Side-chain substitutions in a minibinder against a DUF4142 protein

The target is a DUF4142 domain-containing protein from Bacteroidaceae, and the sequence shown may be one domain of it.

Target sequence: MIQKLTTLLFILCLTLSVQAQKKPGFSKEEFRAKQEAYLTQKAELTAEEAGKFFPIYFELQDRKKAINDKAWQKARKGKNPNTTDAEYEEIVDEIAHARLESDKLDIEYLNRFKKILSPKKLFKLQRAEIKFHRDLLKIMHQPNKPDAHKK

The binder is a 69-residue minibinder that starts as: SHSSAMARFMKDVFERSRELAAMLKAGKLGEEERAAAIAELKNNLSFVELFMSQHGLDGEFDDFRDSVL

Here is the predicted structure of the unmutated complex.
């Protein structure tokens, strides 16, 4: 009985050590939680405003992603050396159409957001998204710095 | 720096994705480790795609996807 408990604790310690060496995982929920915190801070949203806004905001993201996924799945066919000119025309058209549909969706949802947030807070949200857009481009284009140890 | 926690999160995702790609290219992973690395990389790419698409950076995402696959 006592020996089994000691063995169980040793196994737990070993699993904790293995978990500590395990590569970090990322989740959609963690990403969205960080996005929500960032936008709430930058636009100075109240808890009530954030609770009404973000479910709709994430619904918009999902719909834009679905539009873009469809177009860019087709666009990846353009990397096939056998892709014809007719197929390239379809790809170019699909990407342009997806951009238009995404922008129309932004306008549609803006009308819903206006019922929750003041125009000033909506402007702050837009500015916060633009700033992060620029930060993302910088992060993407920075060469990885060699690091002797992982954080 | 006034880097947001969100910017640090995305930086970590990019760095981890490049690390996974390097591990896969080295070809020293066992079958289970290779499958796990591919699954993690695909998961990371879905986050990068989601976020970049909402900023109209779909082409840049596709370039990044190619760089890690």
């Amino acid at each position: 009985m006592i020996q089994k408990l000691t063995t169980l604790l040793f196994i737990l310690c070993l699993t904790l050590s293995v978990q500590a060496q395990k590569k970090p995982g990322f989740s959609k929920e963690e990403f969205r939680a960080k996005q929500e915190a960032y936008l709430t801070q930058k636009a100075e949203l109240t808890a009530e405003e954030a609770g009404k806004f973000f479910p709709i905001y994430f619904e918009l993201q999902d719909r834009k992603k679905a539009i873009n996924d469809k177009a860019w799945q087709k666009a990846r066919k353009g990397k096939n050396p056998n892709t014809t000119d007719a197929e390239y025309e379809e790809i170019v058209d699909e990407i342009a159409h997806a951009r238009l549909e995404s922008d129309k969706l932004d306008i549609e949802y803006l009308n819903r957001f206006k019922k929750i947030l003041s125009p000033k807070k909506l402007f702050k949200l837009q500015r916060a998204e633009i700033k992060f857009h620029r930060d993302l481009l910088k992060i993407m284009h920075q060469p990885n710095k060699p690091d002797a140890h992982k954080k | 720096s006034h880097s947001s926690a969100m910017a640090r999160f995305m930086k970590d995702v990019f760095e981890r994705s490049r690390e996974l790609a390097a591990m896969l290219k080295a070809g020293k992973l066992g079958e289970e480790e290779r499958a796990a690395a591919i699954a993690e990389l695909k998961n990371n790419l879905s986050f990068v795609e989601l976020f970049m698409s909402q900023h109209g950076l779909d082409g840049e995402f596709d370039d990044f996807r190619d760089s890690v696959l």

The site is mostly helical. Binder helix 1 lies against target residues including F26, F31, Y38, F132 and I139. Helix 2 shares some of this surface and extends to target Q61, K65 and H133, while helix 3 reaches target W72 and K79.

All structures and binding effects here come from computation rather than measurement. Each candidate is built on the current lead, initially the starting design, and its substitutions carry forward only if it takes the lead. Residues not marked as the target's belong to the binder.

1. Does F47M compromise predicted binding relative to the current lead? Result: No, it roughly matches it. In helix 2, F47 rests against target F26, S27 and K28. Methionine keeps these neighbours and adds target F31, while L50 loses target Q61. An aromatic ring seems dispensable here. The lead is unchanged.

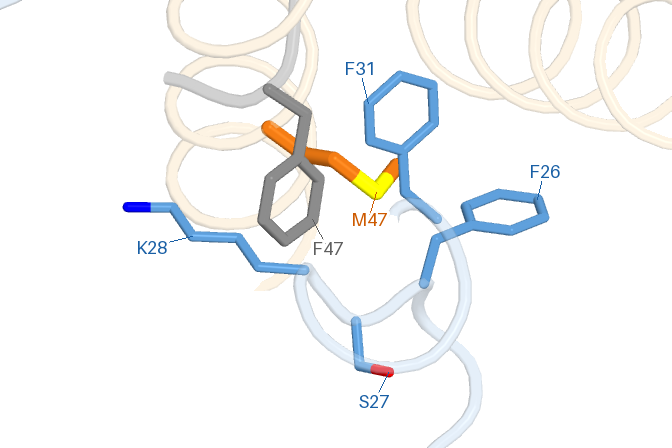
F47M beside target F26, S27, K28 and F31, with the old side chain gray, the new one orange and target residues blue. Throughout, dashed lines are the polar contacts of just the one model drawn; a bond that most other predictions lack is treated as absent in the text.

2. How does F9R/F14L bind compared with the current lead? Result: It is predicted to bind more weakly. In helix 1, F9 lies against target F26, E30, F31 and K34, and F14 against target L136, I139 and M140. The candidate cannot be placed reliably on the target, so its contacts are unknown. Disrupted hydrophobic packing is plausible, but this pair alone cannot show which substitution is responsible.

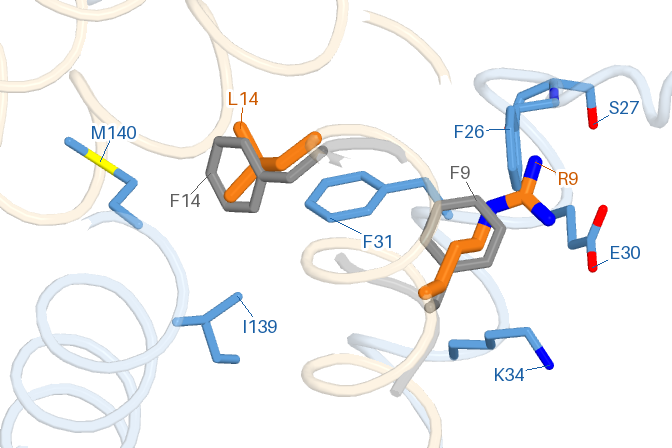
F9R/F14L laid onto the earlier design's pose, with target F26, F31, K34, I139 and M140.

3. Which direction does predicted binding move with L50Y? Result: It stays about flat. L50, in helix 2, touches target Q61 and K65. Tyrosine contacts target K28 and K65 and hydrogen-bonds to target R32 and D62. Losses elsewhere may cancel these gains: the E49 salt bridge to target K65 disappears, as do Q54's hydrogen bonds to target Y57 and Q61.

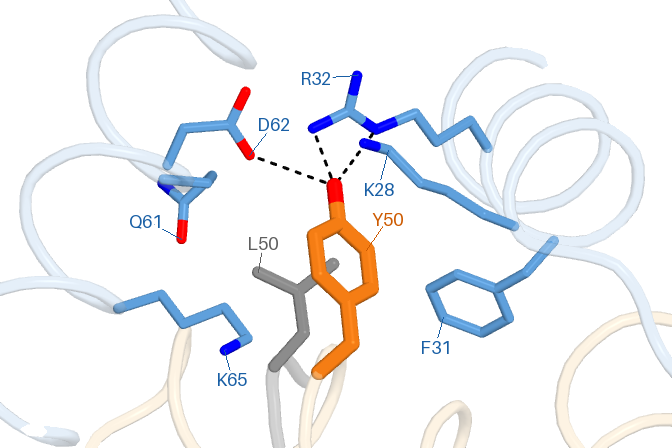
L50Y among target K28, R32, Q61, D62 and K65.

4. How is the computed favourability of binding affected by F9R alone? Result: It goes down. A charged side chain replaces the ring that lay against target F26 and F31, and no dependable binding arrangement emerges. Arginine probably suits this aromatic patch poorly. It could account for the decline in candidate 2, leaving the effect of F14L unknown.

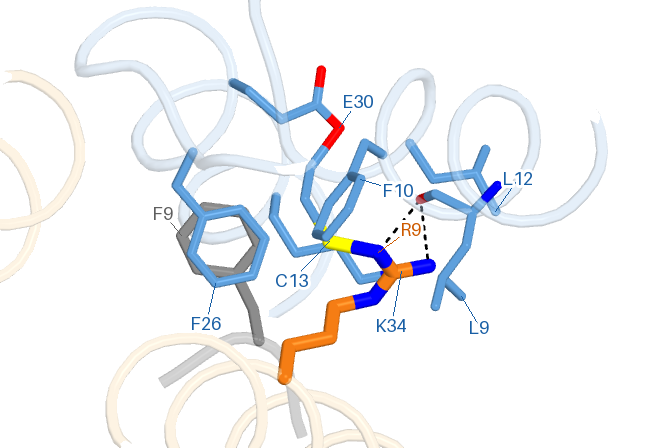
F9R with target L9, F10, L12, C13, F26, E30 and K34.

5. What, is the predicted binding consequence of R16P/R18K? Result: Decline. R16 leans on target F26, while R18 only grazes target M140 and N144. The new complex is too uncertain to reveal contacts. Proline lacks the backbone NH needed for helical hydrogen bonding and may distort helix 1, although its effect is not separated from that of R18K.

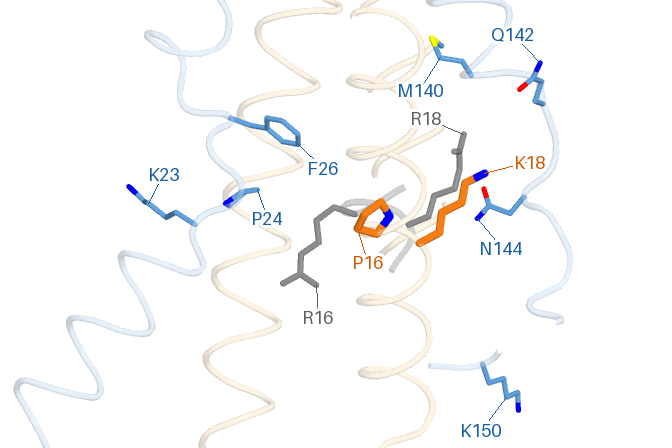
R16P/R18K with target F26, M140, Q142 and N144.

6. Should H55F go into affinity maturation? Result: Optional; predicted binding seems unaffected, and the lead stays. Both rings sit against target E129 and H133 from helix 2. A backbone hydrogen bond to target H133 and the E49 salt bridge to target K65 are lost, while D58 gains a hydrogen bond to target W72. Similar ring packing may explain the tolerance.

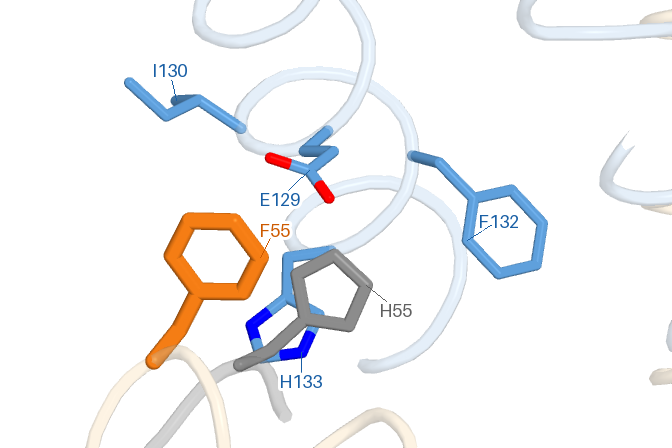
H55F beside target E129, I130, F132 and H133.

7. Does S3L/A7S compromise predicted binding? Result: No, it is a large improvement and becomes the current lead. Loop residue S3 has no lasting target contact, whereas leucine reaches target D135. In helix 1, S7 preserves alanine's contact with target F132 and adds a hydrogen bond to target D135, a natural pairing of hydroxyl and carboxylate. Both substitutions engage the same aspartate, and neither can be credited alone.

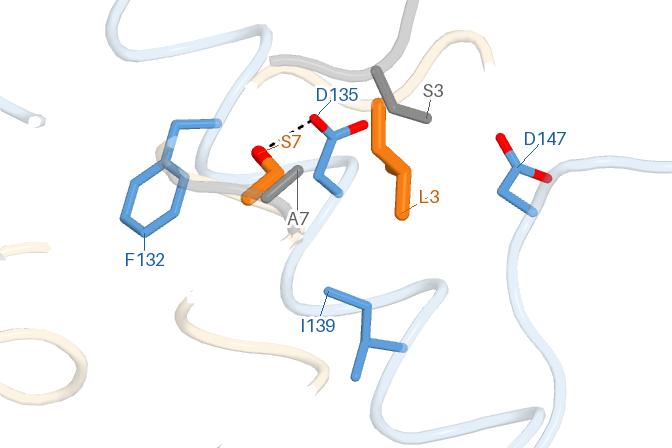
S3L/A7S with target F132, D135, I139 and D147.

8. How does M6F bind compared with the current lead? Result: It is predicted to bind more weakly. In helix 1, M6 nestles among target F31, Q35, Y38 and F132. Phenylalanine keeps these and adds target K34, but neighbouring S7 loses its packing and hydrogen bond with target D135. The rigid ring may shift the helix where flexible methionine adapts.

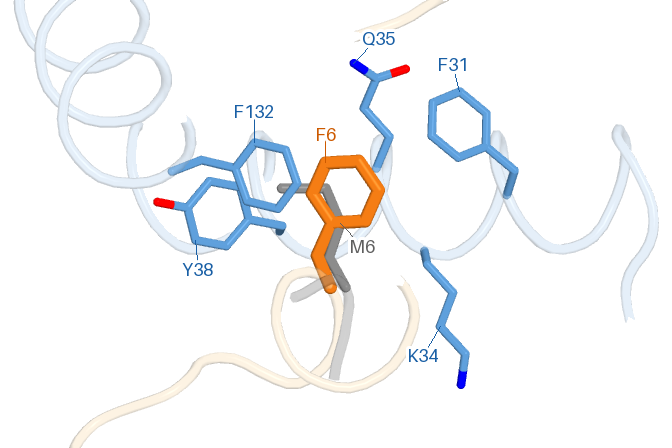
M6F among target F31, K34, Q35, Y38 and F132.

9. Which direction does predicted binding move with F14V/F51Y/D58N? Result: Sharply upward, and all three substitutions join the lead. V14 retains phenylalanine's contacts with target I139 and M140. In helix 2, F51 touches target F31, R32 and Q61, whereas Y51 lies among target F31, F132, H133 and L136 and hydrogen-bonds to that histidine. In helix 3, N58 stays against target W72 and hydrogen-bonds to target D69, which aspartate would tend to repel. A better-seated ring and the removal of a negative charge may both help, but their shares are unresolved.

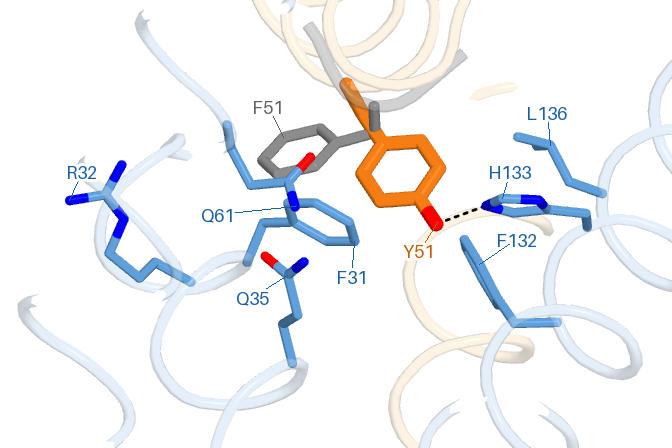
F51Y with target F31, R32, Q61, F132, H133 and L136.

10. How is the computed favourability of binding affected by F9I/F47E? Result: It is essentially unaffected. I9 keeps target F26, E30 and F31 but loses target K34, and E47 touches target F26 and K28 as phenylalanine does. D12 and R16 come away from target F26. Isoleucine may preserve enough hydrophobic contact, or glutamate near the target lysine may offset a loss. The lead stands.

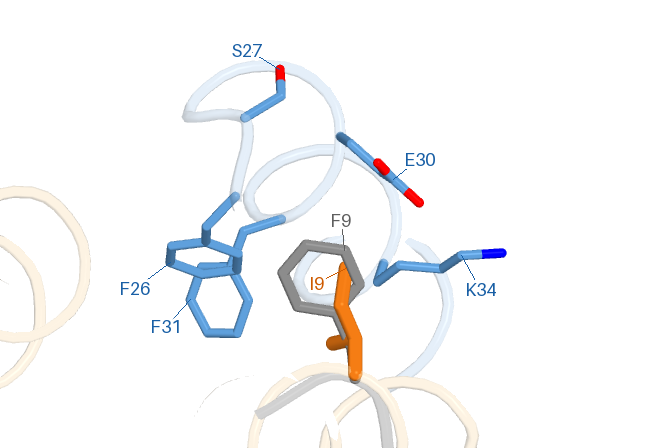
F9I beside target F26, E30, F31 and K34.

11. What verdict describes the predicted binding consequence of F9K/E15H/G56H? Result: Decline. K9 still reaches target F26 and F31 but brings a positive charge close to target K34. In helix 1, H15 gives up glutamate's contacts with target N144. Loop residue H56 hydrogen-bonds to target N68 and S102, where glycine made hardly any contact. Repulsion at position 9 would fit the F9R result, though the other substitutions may contribute.

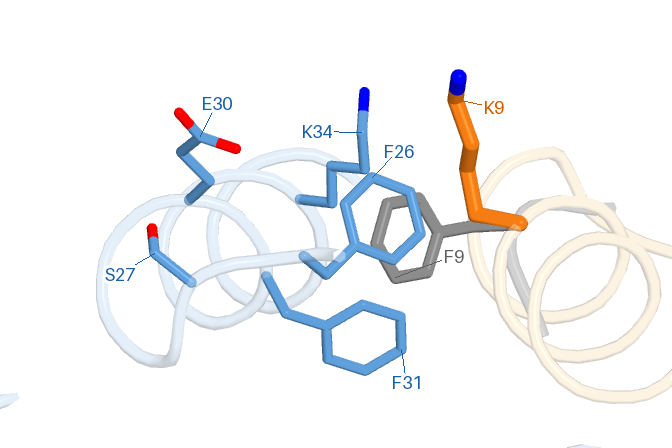
F9K beside target F26, E30, F31 and K34.

12. Should M6A/M52F/R65Y go into affinity maturation? Result: No; it is predicted to undermine binding severely. Alanine loses methionine's contacts with target F31 and Y38, while S7 separates from target D135 and M10 from target F132. F52 keeps methionine's partners, target L136 and M140. Y65 removes a like charge near target R76 and K79 but makes no stable contact. Unfilled space at position 6 is a likely cause, though not an isolated one.

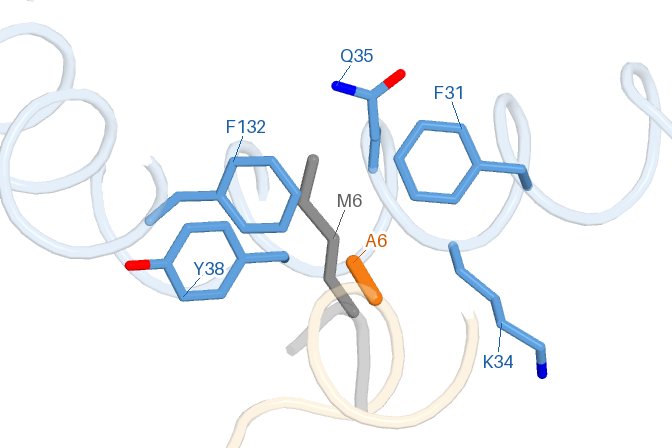
M6A among target F31, K34, Q35, Y38 and F132.

13. Does F9L compromise predicted binding relative to the current lead? Result: Yes, it does. Leucine keeps target F26, F31 and K34 but loses target E30, and H55 loses its hydrogen bond to target Q61. Hydrophobicity alone appears insufficient here. Shape may matter too, since isoleucine retains target E30 and is tolerated, at least alongside F47E.

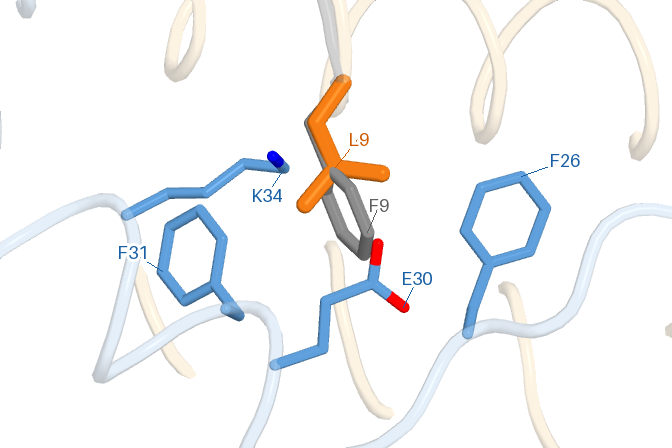
F9L with the old binder laid onto the new pose, beside target F26, E30, F31 and K34.

14. How does M6V/V13L/H55N bind compared with the current lead? Result: It is predicted to bind far more weakly. V6 keeps methionine's neighbours and adds target K34, and L13 still touches target F26. N55 holds target H133 but loses the hydrogen bond to target Q61, while N43 loses its bond to the backbone of target F26. Short, branched valine may also fit its helical position poorly. The contacts only partly explain so large a drop.

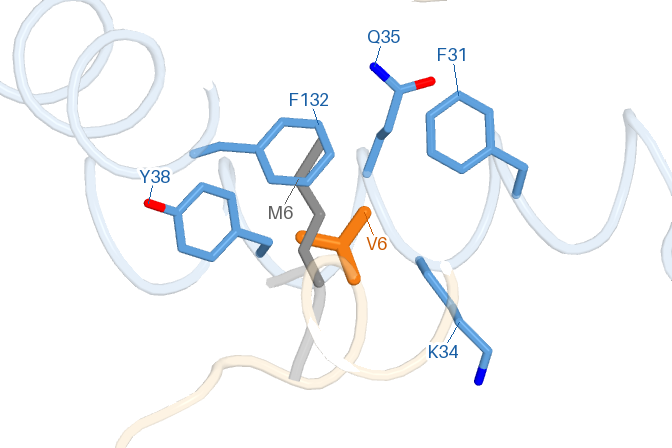
M6V among target F31, K34, Q35, Y38 and F132.

15. Which direction does predicted binding move with F47I? Result: Upward, making this the current lead. F47 touches target F26 and K28, and isoleucine adds target S27 and F31. Nearby V48 gains target M140. Methionine reaches the same residues from position 47 without benefit in candidate 1, so the gain may reflect isoleucine's compact shape or the substitutions acquired since.

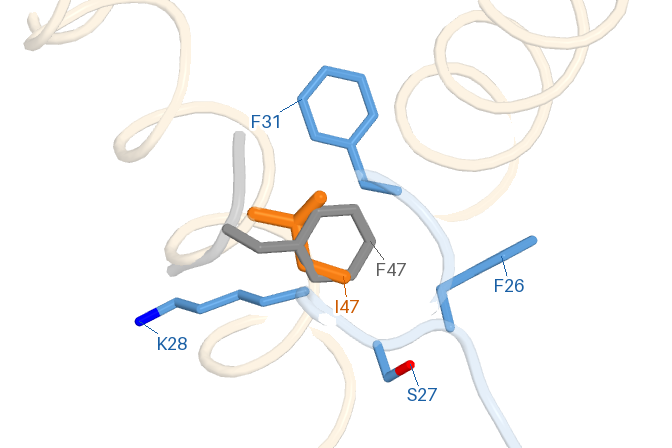
F47I beside target F26, S27, K28 and F31.

16. How is the computed favourability of binding affected by L3N/M10L? Result: It falls steeply. N3 loses leucine's contact with target D135, and S7 also lets go of that residue. In helix 1, M10 spans target F31, F132 and L136, whereas leucine misses the last. Both a loosened hold on the aspartate and leucine's shorter reach could contribute.

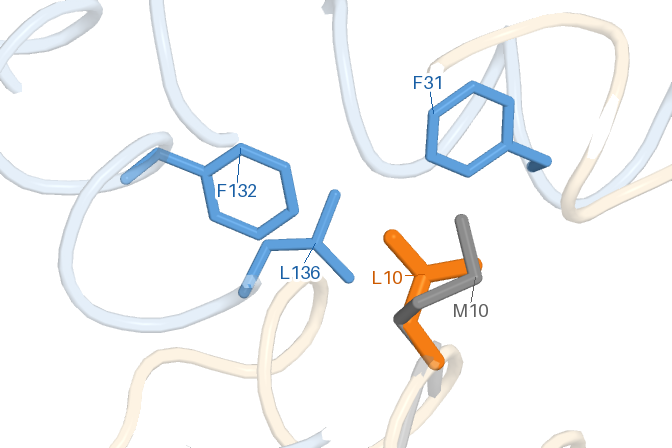
M10L beside target F31, F132 and L136.

17. What, is the predicted binding consequence of V48M/G59Q? Result: Negligible. In helix 2, M48 touches target M140 just as valine does. In helix 3, Q59 rests on target W72, which glycine only brushes, but N58 loses its hydrogen bond to target D69. The gain and loss may balance, and the lead is retained.

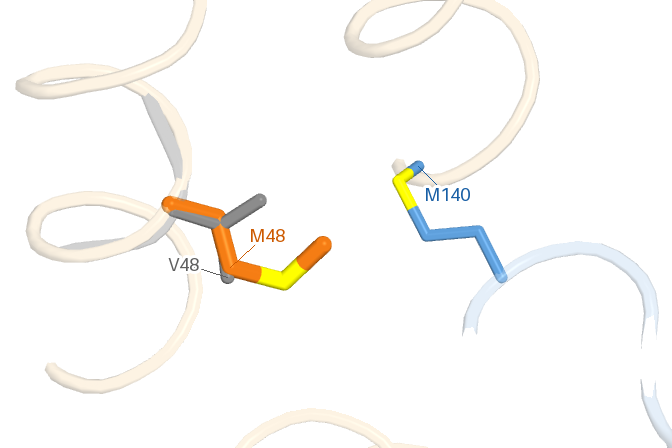
V48M beside target M140.

18. Should E15S go into affinity maturation? Result: Optional; predicted binding seems unaffected, so the lead keeps E15. Glutamate touches target N144, with a backbone hydrogen bond between them, while serine has no persistent contact. This link to a target loop apparently contributes little.

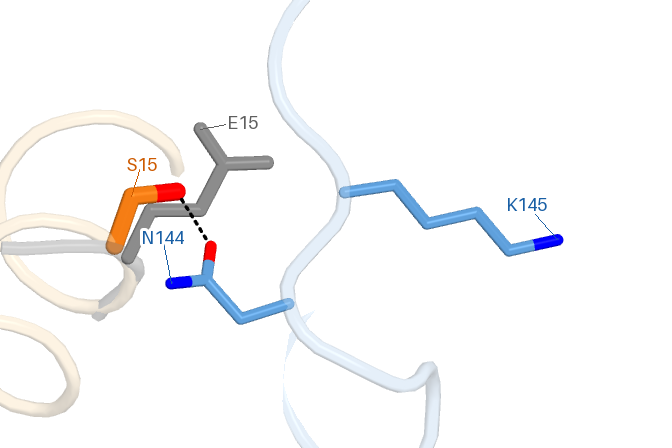
E15S with target N144 and K145.

The best design overall is candidate 15, carrying S3L/A7S/F14V/F47I/F51Y/D58N. It is predicted to bind far better than the start, with a confidently modelled interface.

Final sequence: SHLSAMSRFMKDVVERSRELAAMLKAGKLGEEERAAAIAELKNNLSIVELYMSQHGLNGEFDDFRDSVL

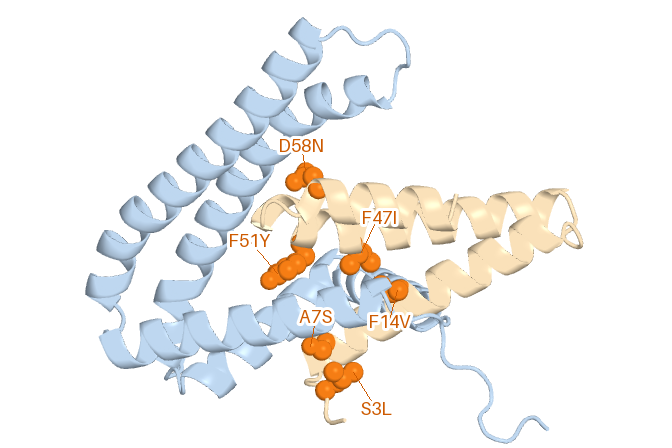
The whole final complex, with the target pale blue, the binder pale orange and side chains that differ from the start as orange spheres.

The predictions favour a binder that covers target F26, F31, Y38, F132 and L136 with closely fitting hydrophobic side chains: flexible methionine at position 6, phenylalanine at 9 and isoleucine at 47. Combined substitutions also support methionine at 10, leucine at 3 with serine at 7 to engage target D135, tyrosine at 51 to hydrogen-bond with target H133, and neutral asparagine at 58 near target D69. Positions 15, 48, 50 and 59 appear more forgiving.

The predictions disfavour a positive charge or leucine at position 9 and a bulky ring at 6. Less certainly, they argue against short side chains at 6 and proline within helix 1. They also favour preserving the hydrogen bond between S7 and target D135, since every candidate that loses it is predicted to bind more weakly.